The target was mitochondrial inner membrane protease ATP23 from Pelagomonadales, possibly a single domain of it.

Target sequence: MRRTTKLMRRQSDDTETPQQDAPTPEPTAPQDAPPTAEERVALGRCLRLRDAALAQNTRVQFLVEAVRKLGCDPGPLESFVQCVSASRQSMAMVGGFAAHAPGQRDYAPKILMVAEHVPNQAIFDRTLSHELVHAYDQCRANVDWNDRRHHACSEIRAGSLSGECDLSQEINRGRFGITKHHQACVKRRSALSLALSGQADPDAAVAAVFDACYADTAPFDRHPN

Starting minibinder sequence: MFKEMLSKFSTEQKKYILSEAKEFPDEFVDFMKTHGFGGLFKNKSDLKQFIDELEESLEEDEQ

Backbone model:
Amino acid sequence: MRRTTKLMRRQSDDTETPQQDAPTPEPTAPQDAPPTAEERVALGRCLRLRDAALAQNTRVQFLVEAVRKLGCDPGPLESFVQCVSASRQSMAMVGGFAAHAPGQRDYAPKILMVAEHVPNQAIFDRTLSHELVHAYDQCRANVDWNDRRHHACSEIRAGSLSGECDLSQEINRGRFGITKHHQACVKRRSALSLALSGQADPDAAVAAVFDACYADTAPFDRHPN
Amino acid sequence: MFKEMLSKFSTEQKKYILSEAKEFPDEFVDFMKTHGFGGLFKNKSDLKQFIDELEESLEEDEQ
């Protein structure tokens, strides 16, 4: 399988920088404490949203199957897509909802849905679709998330293919009258994601790879609406 | 509340983020909620605090 993006390099066996070398914020609540009542409500809602997405959302179902067809084993779906409480997570998840385990080339990355951040089905489905595109990219190309061009490419693809840049979403954000609104939305949100992940020069990184990565609609035949 | 996260950013990254948060606050909060930061932006005062701390961090960079 040689036709992943030409900008993603072969995965190494080791990451260059373990997370332990950089300071990371600790979770706000003890990890062993029982969930609070508020946490239990959010987790229960998240699990119901997950089950509905996996059973009913065509884009989600297509992306899960695309990951399986790559031979990247997602495992049981409830292990592949997990609901977690926001207060129990470290800032190491700042780069997205997917937990990208380094060095596991035969397995899909785990997807962690932060229950408090996905309060309804529309947000849940767009967020899960976004992270599923990252999982697909990791499986086909062994993305180096420290390389800002690899990161930018996967953000462009995730924003382009998740539905988060559909016209109705741009109107709800107050972006009226913009020609090529889909491309503008994908560029803007990809650069912001890189910036929040600490990548230098996010606009230049997105610009350098935009045309190639936006045109890469795999596993879809074209941009879904 | 945000100072540890902000200390990892360059001055240019902070300016980029500040411009997005101030020019399009609803879009910025929507982005943050759907991309792993929603726990940090529960209400309107959280965005204001983020902007205030970001402006403070930029002032420190100029020193």
């Amino acid at each position: 399988m040689r036709r992943t993006t030409k900008l993603m390099r072969r995965q190494s066996d080791d990451t260059e920088t373990p997370q332990q070398d950089a300071p990371t914020p600790e979770p706000t609540a003890p990890q062993d404490a029982p969930p609070t009542a508020e946490e239990r409500v959010a987790l229960g809602r998240c699990l119901r949203l997950r089950d509905a997405a996996l059973a009913q959302n065509t884009r989600v179902q297509f992306l899960v199957e695309a990951v399986r067809k790559l031979g990247c084993d997602p495992g049981p779906l409830e292990s592949f897509v997990q609901c977690v409480s926001a207060s129990r997570q470290s800032m190491a998840m700042v780069g997205g909802f997917a937990a990208h385990a380094p060095g596991q080339r035969d397995y899909a990355p785990k997807i962690l849905m932060v229950a408090e951040h996905v309060p309804n089905q529309a947000i849940f489905d767009r967020t899960l679709s976004h992270e599923l595109v990252h999982a697909y990219d990791q499986c086909r190309a062994n993305v180096d998330w420290n390389d800002r061009r690899h990161h930018a490419c996967s953000e462009i693809r995730a924003g382009s293919l998740s539905g988060e840049c559909d016209l109705s979403q741009e109107i709800n954000r107050g972006r009226f009258g913009i020609t090529k609104h889909h491309q503008a939305c994908v560029k803007r949100r990809s650069a912001l994601s890189l910036a929040l992940s600490g990548q230098a020069d996010p606009d230049a990184a997105v610009a350098a790879v935009f045309d190639a990565c936006y045109a890469d609609t795999a596993p879809f035949d074209r941009h879904p609406n | 509340m945000f100072k540890e996260m902000l200390s990892k950013f360059s001055t240019e990254q902070k300016k980029y983020i500040l411009s997005e948060a101030k020019e399009f606050p609803d879009e910025f909060v929507d982005f943050m909620k759907t991309h792993g930061f929603g726990g940090l932006f529960k209400n309107k005062s959280d965005l204001k605090q983020f902007i205030d701390e970001l402006e403070e961090s930029l002032e420190e960079d100029e020193q």

Every structure and every effect on binding reported here came from computation, not experiment.

The first variant made the edit E27A in the binder's third helix. E27 formed salt bridges with target R175 and R188 and lay against R173, but it also sat near the like charge of target E170. Predicted binding was essentially unchanged, and the starting design remained the incumbent. The binder shifted, leaving A27 touching only R173. Relief from repulsion may have offset the lost salt bridges.

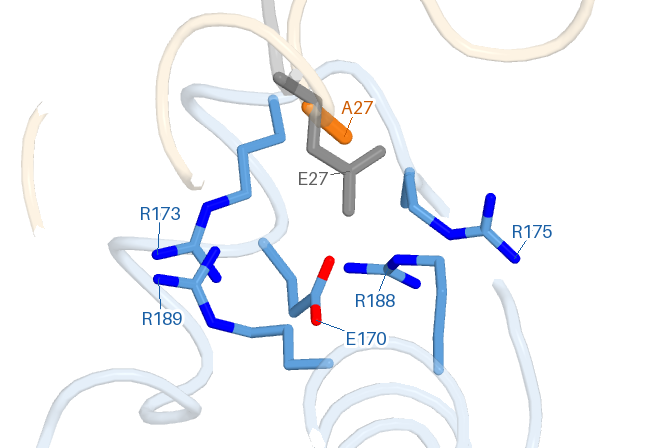
E27A near target E170, R173, R175 and R188, with the old side chain gray, the new one orange and target residues blue. Here and below, any dashes link polar atoms that lie close in one sampled model; the text goes by what most predictions agree on, which may be fewer bonds.

F24H and F37Y changed two binder loop residues, which rested on target R175 and V94, respectively. Together they were predicted to stabilize the complex greatly, and this variant became the incumbent. H24 now lay against target R188, while Y37 stayed on V94. As the binder repositioned, its Q13 gained a hydrogen bond to the backbone of target A195, its T34 made a backbone hydrogen bond to target T127, and its E27 traded target R175 and R188 for R189. The new seating may explain the gain, though neither edit was tested alone.

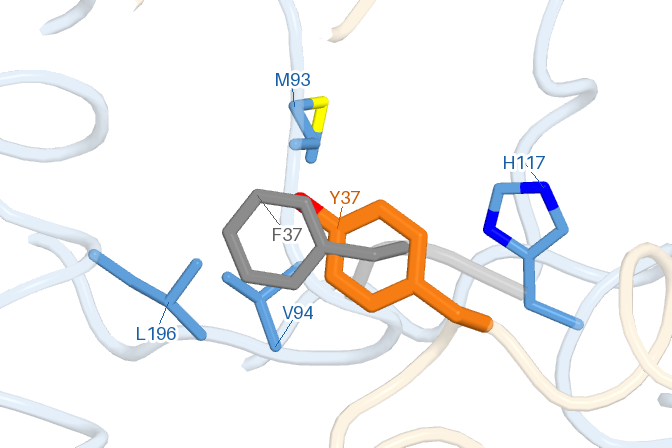
F37Y with target M93, V94, H117 and L196.

T34V altered a third-helix residue that hydrogen-bonded to target R189 and, through the backbone, to T127. The edit was predicted to boost binding and was carried forward. V34 kept the backbone bond, gave up the bond to R189 and settled against target R126, while binder E27 regained its salt bridge with target R188. Valine replaces threonine's hydroxyl with a methyl, which probably suited the nonpolar stretch of the arginine side chain.

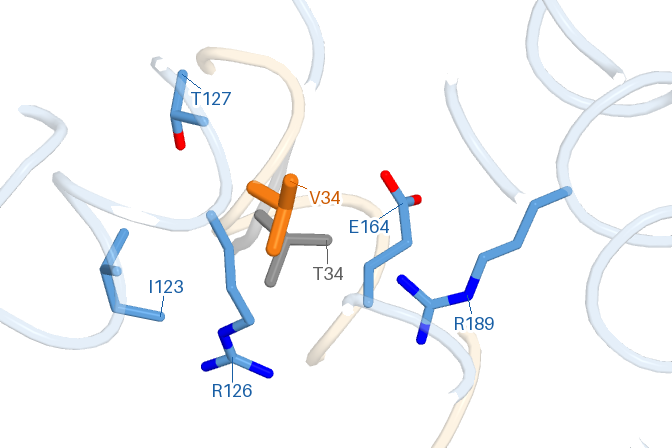
T34V among target R126, T127, E164 and R189.

The next variant combined F9W and G39K, both in binder loops. F9 rested on target L196, and G39 only grazed target E116 and H117. The pair was predicted to destabilize the complex severely and was dropped. W9 stayed on L196, and K39 merely brushed target S87 and H117. The binder moved, separating its H24 from target R188 and breaking the hydrogen bond from its H35 to target E164. This variant alone could not show which edit was responsible.

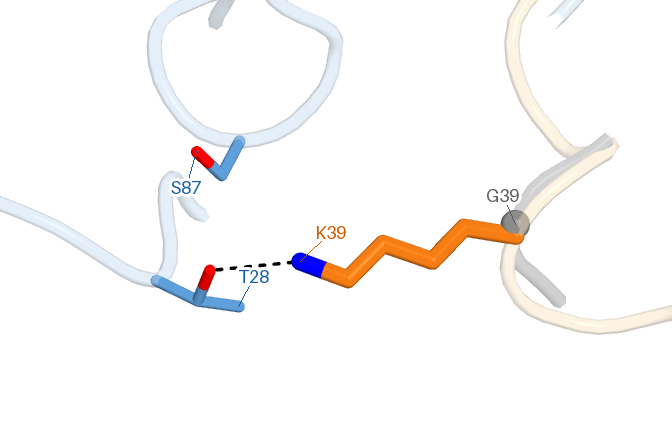
G39K near target T28 and S87, with the old binder laid onto the new pose.

E27T was paired with G38S. In the incumbent's model, binder E27 touched target Q169 and formed salt bridges with R173 and R188, while the binder's loop residue G38 skimmed target H117. Predicted binding diminished sharply, and the incumbent stood. The variant could not be placed reliably on the target, so no new contacts could be read. Since alanine had been tolerated at position 27, lost charge alone seemed an insufficient explanation. Threonine's poor fit in helices, or serine's effect on the loop, may have contributed.

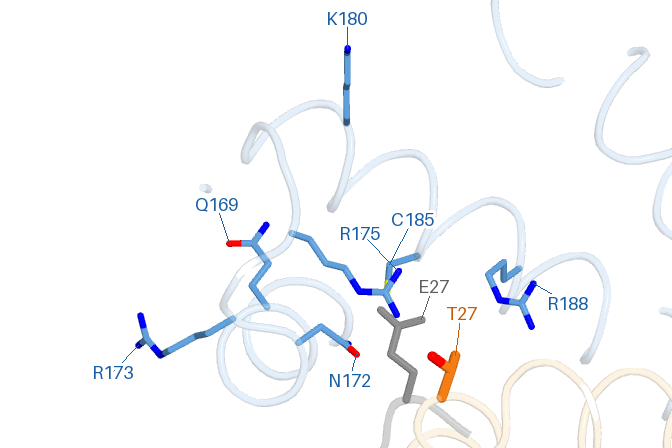
E27T near target Q169, R173, R175 and R188.

G39K was then tried by itself, again replacing the glycine at the fringe of target E116 and H117. It was predicted to diminish binding greatly and was not kept. K39 made a backbone hydrogen bond to H117, and binder M5 and Y37 reached target M91, but binder V34 left target R126. These contacts did not readily explain so large a loss. The loop may need a backbone shape that glycine adopts more easily, and this edit could have accounted for the earlier loss with F9W.

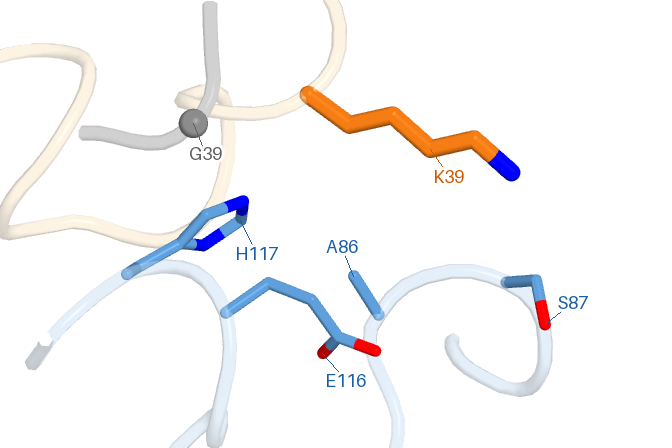
G39K with target A86, S87, E116 and H117.

F9W returned alongside G38A, changing the binder ring on target L196 and the glycine that lightly touched target H117. This combination was predicted to stabilize the complex and became the incumbent. W9 remained on L196, and A38 fitted against target H117 and P119. Binder Q13 gained a hydrogen bond to the L196 backbone, and binder G39 took over from G36 in bonding to H117. The added methyl plausibly filled a small space and the larger ring may have covered the leucine better, but their shares could not be separated.

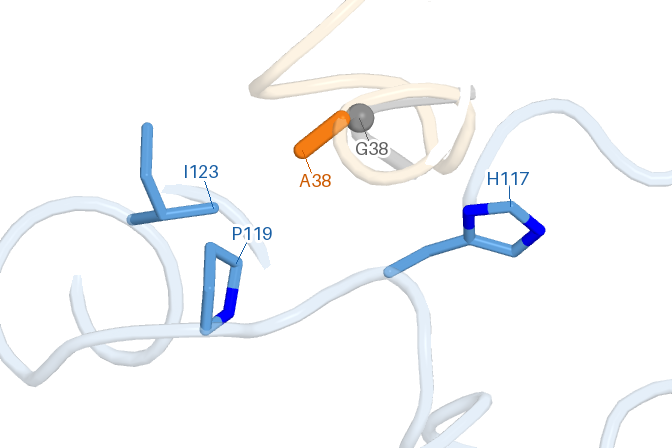
G38A beside target H117, P119 and I123.

H35T replaced a third-helix histidine that hydrogen-bonded to target E164 and S193. A large predicted destabilization of the complex followed, so H35 stayed. T35 made only glancing contact with target M93, V94 and L196. The binder shifted, pulling its V34 off target R126 and its Y37 off target V94. Threonine was probably too short to reach the histidine's polar partners.

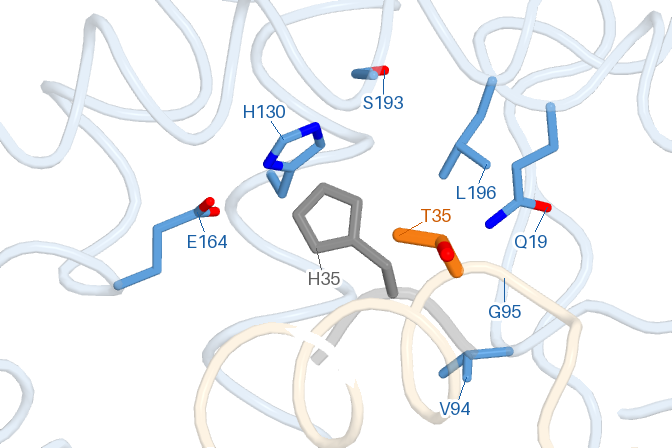
H35T among target V94, H130, E164, S193 and L196.

E20Y and H24D came next. E20, in the binder's second helix, lay on target L192, and H24 lay on target R188. The pair was predicted neither to boost nor to diminish binding appreciably, and the incumbent was retained. Y20 covered both R188 and L192, whereas D24 found no lasting partner. Binder K33 also left target I123, and binder H35 lost its bond to target S193. The tyrosine's extra contact may have balanced these losses.

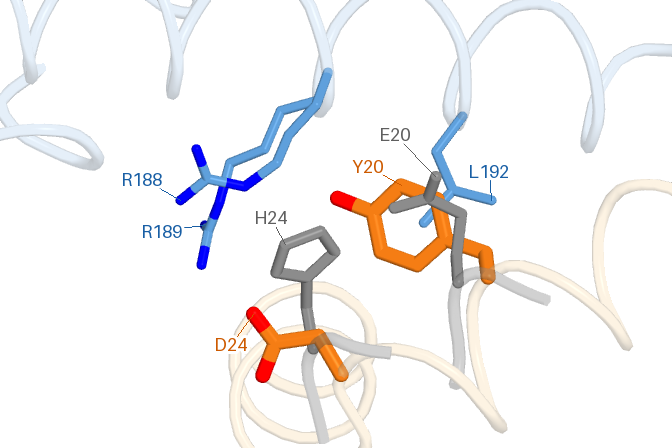
E20Y and H24D with target R188, R189 and L192.

Another variant shortened two binder side chains with E20S and E27D. E20 rested on target L192, while E27, in this model, paired with target R189 and sat close to the acidic E170. The edits were predicted to boost binding, and both were carried forward. S20 scarcely reached L192. D27 lay against target R188 and formed salt bridges with it and R189, without the close approach to E170. The shorter acid probably placed its charge better, although removing a glutamate from beside a leucine could also have helped.

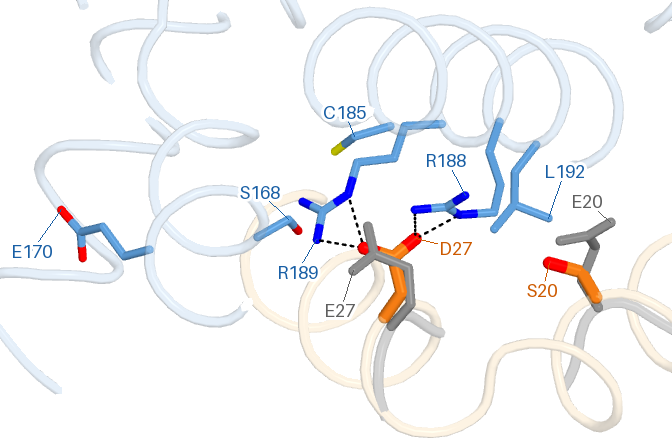
E27D and E20S with target E170, R188, R189 and L192.

H24D was tested alone, replacing the binder ring that lay against target R188. The predicted stability of the complex hardly changed, and H24 was kept. D24 formed a salt bridge with target R175. The binder shifted so that its D27 paired with target R173 but also approached target E170. The new attractions may have been cancelled by that repulsion and the lost ring contact.

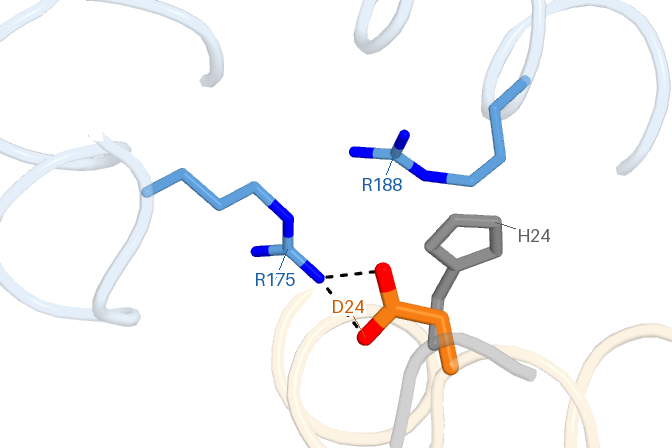
H24D with target R175 and R188.

D27E was combined with H35Y. Binder D27 bridged target R188 and R189, and binder H35 touched target H130 and hydrogen-bonded to E164. The variant was predicted to destabilize the complex and was set aside. E27 kept the salt bridges and Y35 kept the histidine's partners, yet the binder moved. Its Y16 left target L192 and its D30 lost a salt bridge with target R126, despite some new contacts elsewhere. The longer side chains may have preserved their own interactions at the expense of others.

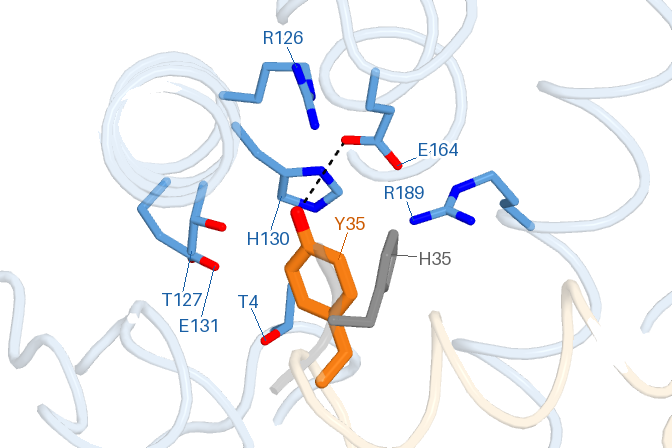
H35Y among target R126, T127, H130, E164 and R189.

Y16E was tried with D27E. Y16, in the binder's second helix, spread over target A191, L192, A195, P202 and D203 and hydrogen-bonded to D203, while D27 paired with target R188 and R189. Binding was predicted to diminish steeply, leaving the incumbent in place. E16 touched only A195 and P202 and brought a negative charge near D203, and E27 paired only with R188. Losing the ring and turning a hydrogen bond into repulsion was the likely main cost, though Y16E was not isolated.

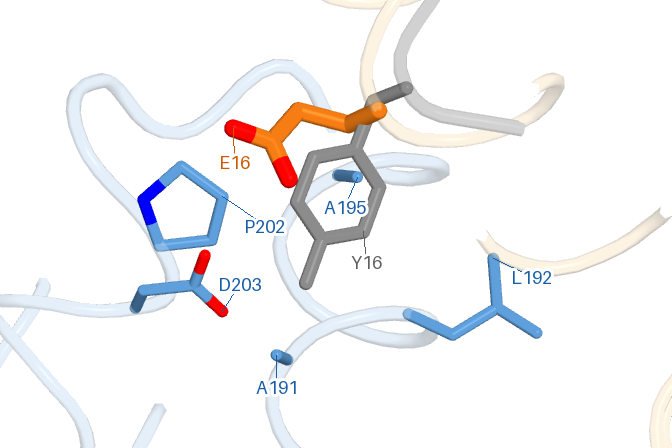
Y16E with target A191, L192, A195, P202 and D203.

D30Y and F31D changed neighbors in the binder's third helix. D30 formed salt bridges with target R126 and R189, and F31 nestled among target R189, L192, S193 and L196. These edits were predicted to destabilize the complex greatly and were discarded. In the repositioned binder, Y30 lay on target R173, and D31 paired with R188 and R189 while still touching L192. Binder Y16 and I17 lost target L192 and L196, respectively. The new salt bridges apparently could not repay the loss of the old ones and of an aromatic ring on the leucines.

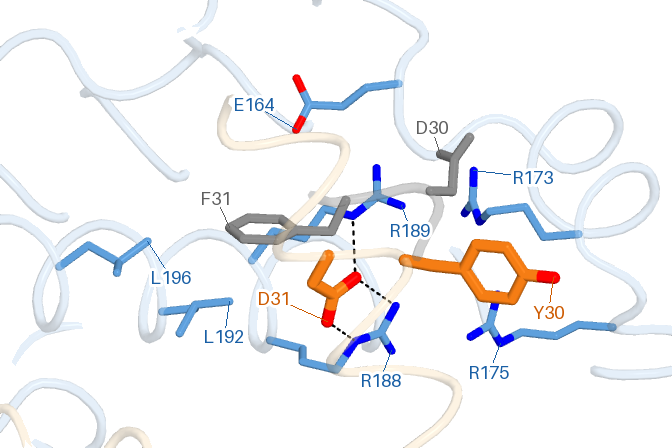
F31D and D30Y with target R173, R188, R189, L192 and L196.

Y16D and I17Q made the binder's second helix more polar. Y16 covered the target patch around L192 and A195 and bonded to D203, and I17 rested on target L196. The prediction was greatly diminished binding, so neither edit was adopted. No trustworthy arrangement of the complex emerged. As with Y16E, an acid near D203 and the loss of nonpolar cover were plausible causes.

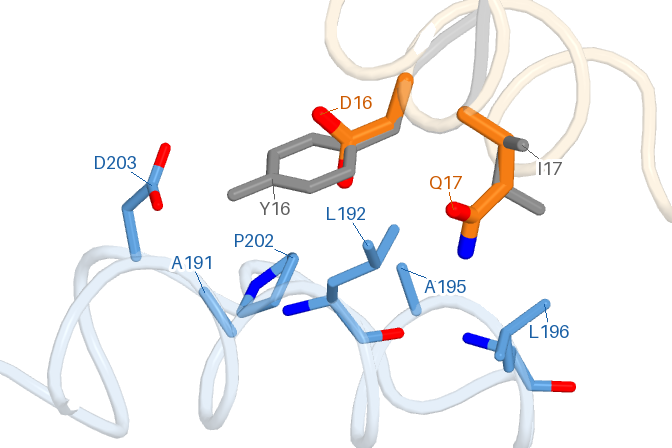
Y16D and I17Q near target L192, A195, L196 and D203, with the variant laid onto the earlier design's pose.

D30Q was paired with V34Y. Binder D30 bridged target R126 and R189, while binder V34 touched target R126 and E164 and made a backbone hydrogen bond to T127. The pair was predicted to diminish binding, and the incumbent held. Q30 offered only a hydrogen bond to R189, and Y34 reached the same partners as valine. Binder Y16, K33 and A38 lost target L192, I123 and P119, respectively. The missing charge, the added bulk or both may have loosened the fit.

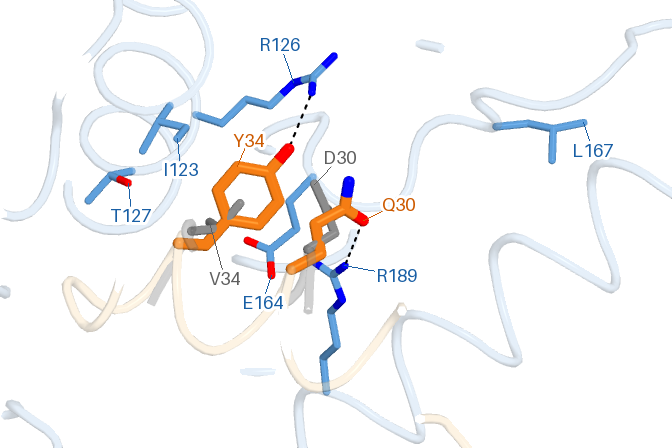
V34Y and D30Q with target I123, R126, T127, E164 and R189.

The best design overall carried F9W, E20S, F24H, E27D, T34V, F37Y and G38A. It was predicted to bind far more strongly than the starting design, with a confidently modelled interface.

Final sequence: MFKEMLSKWSTEQKKYILSSAKEHPDDFVDFMKVHGYAGLFKNKSDLKQFIDELEESLEEDEQ

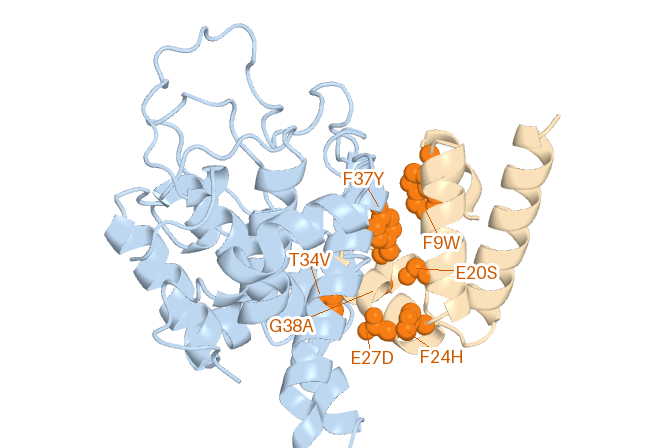
The whole final complex, with the target pale blue, the binder pale orange and the side chains that differ from the start as orange spheres.

Taken together, the predictions favored nonpolar cover for the target helix bearing L192, A195 and L196, supplied by binder W9, Y16, I17, F28 and F31. Y16 also hydrogen-bonded to target D203, and binder Q13 to the nearby target backbone. Beside this patch, they favored short acids at binder positions 27 and 30, facing target R126, R188 and R189 while staying clear of E170. They also favored a compact nonpolar residue at binder position 34, histidine at 35 to reach target E164, and Y37, A38 and G39 in the loop along target V94, H117 and P119. Binder positions 20 and 24 appeared more tolerant.

The clearest edits to avoid were G39K and H35T, each unfavorable alone. Acids at binder positions 16 or 31, loss of the charge at 30 and tyrosine at 34 or 35 were also disfavored, though only in combination with other edits.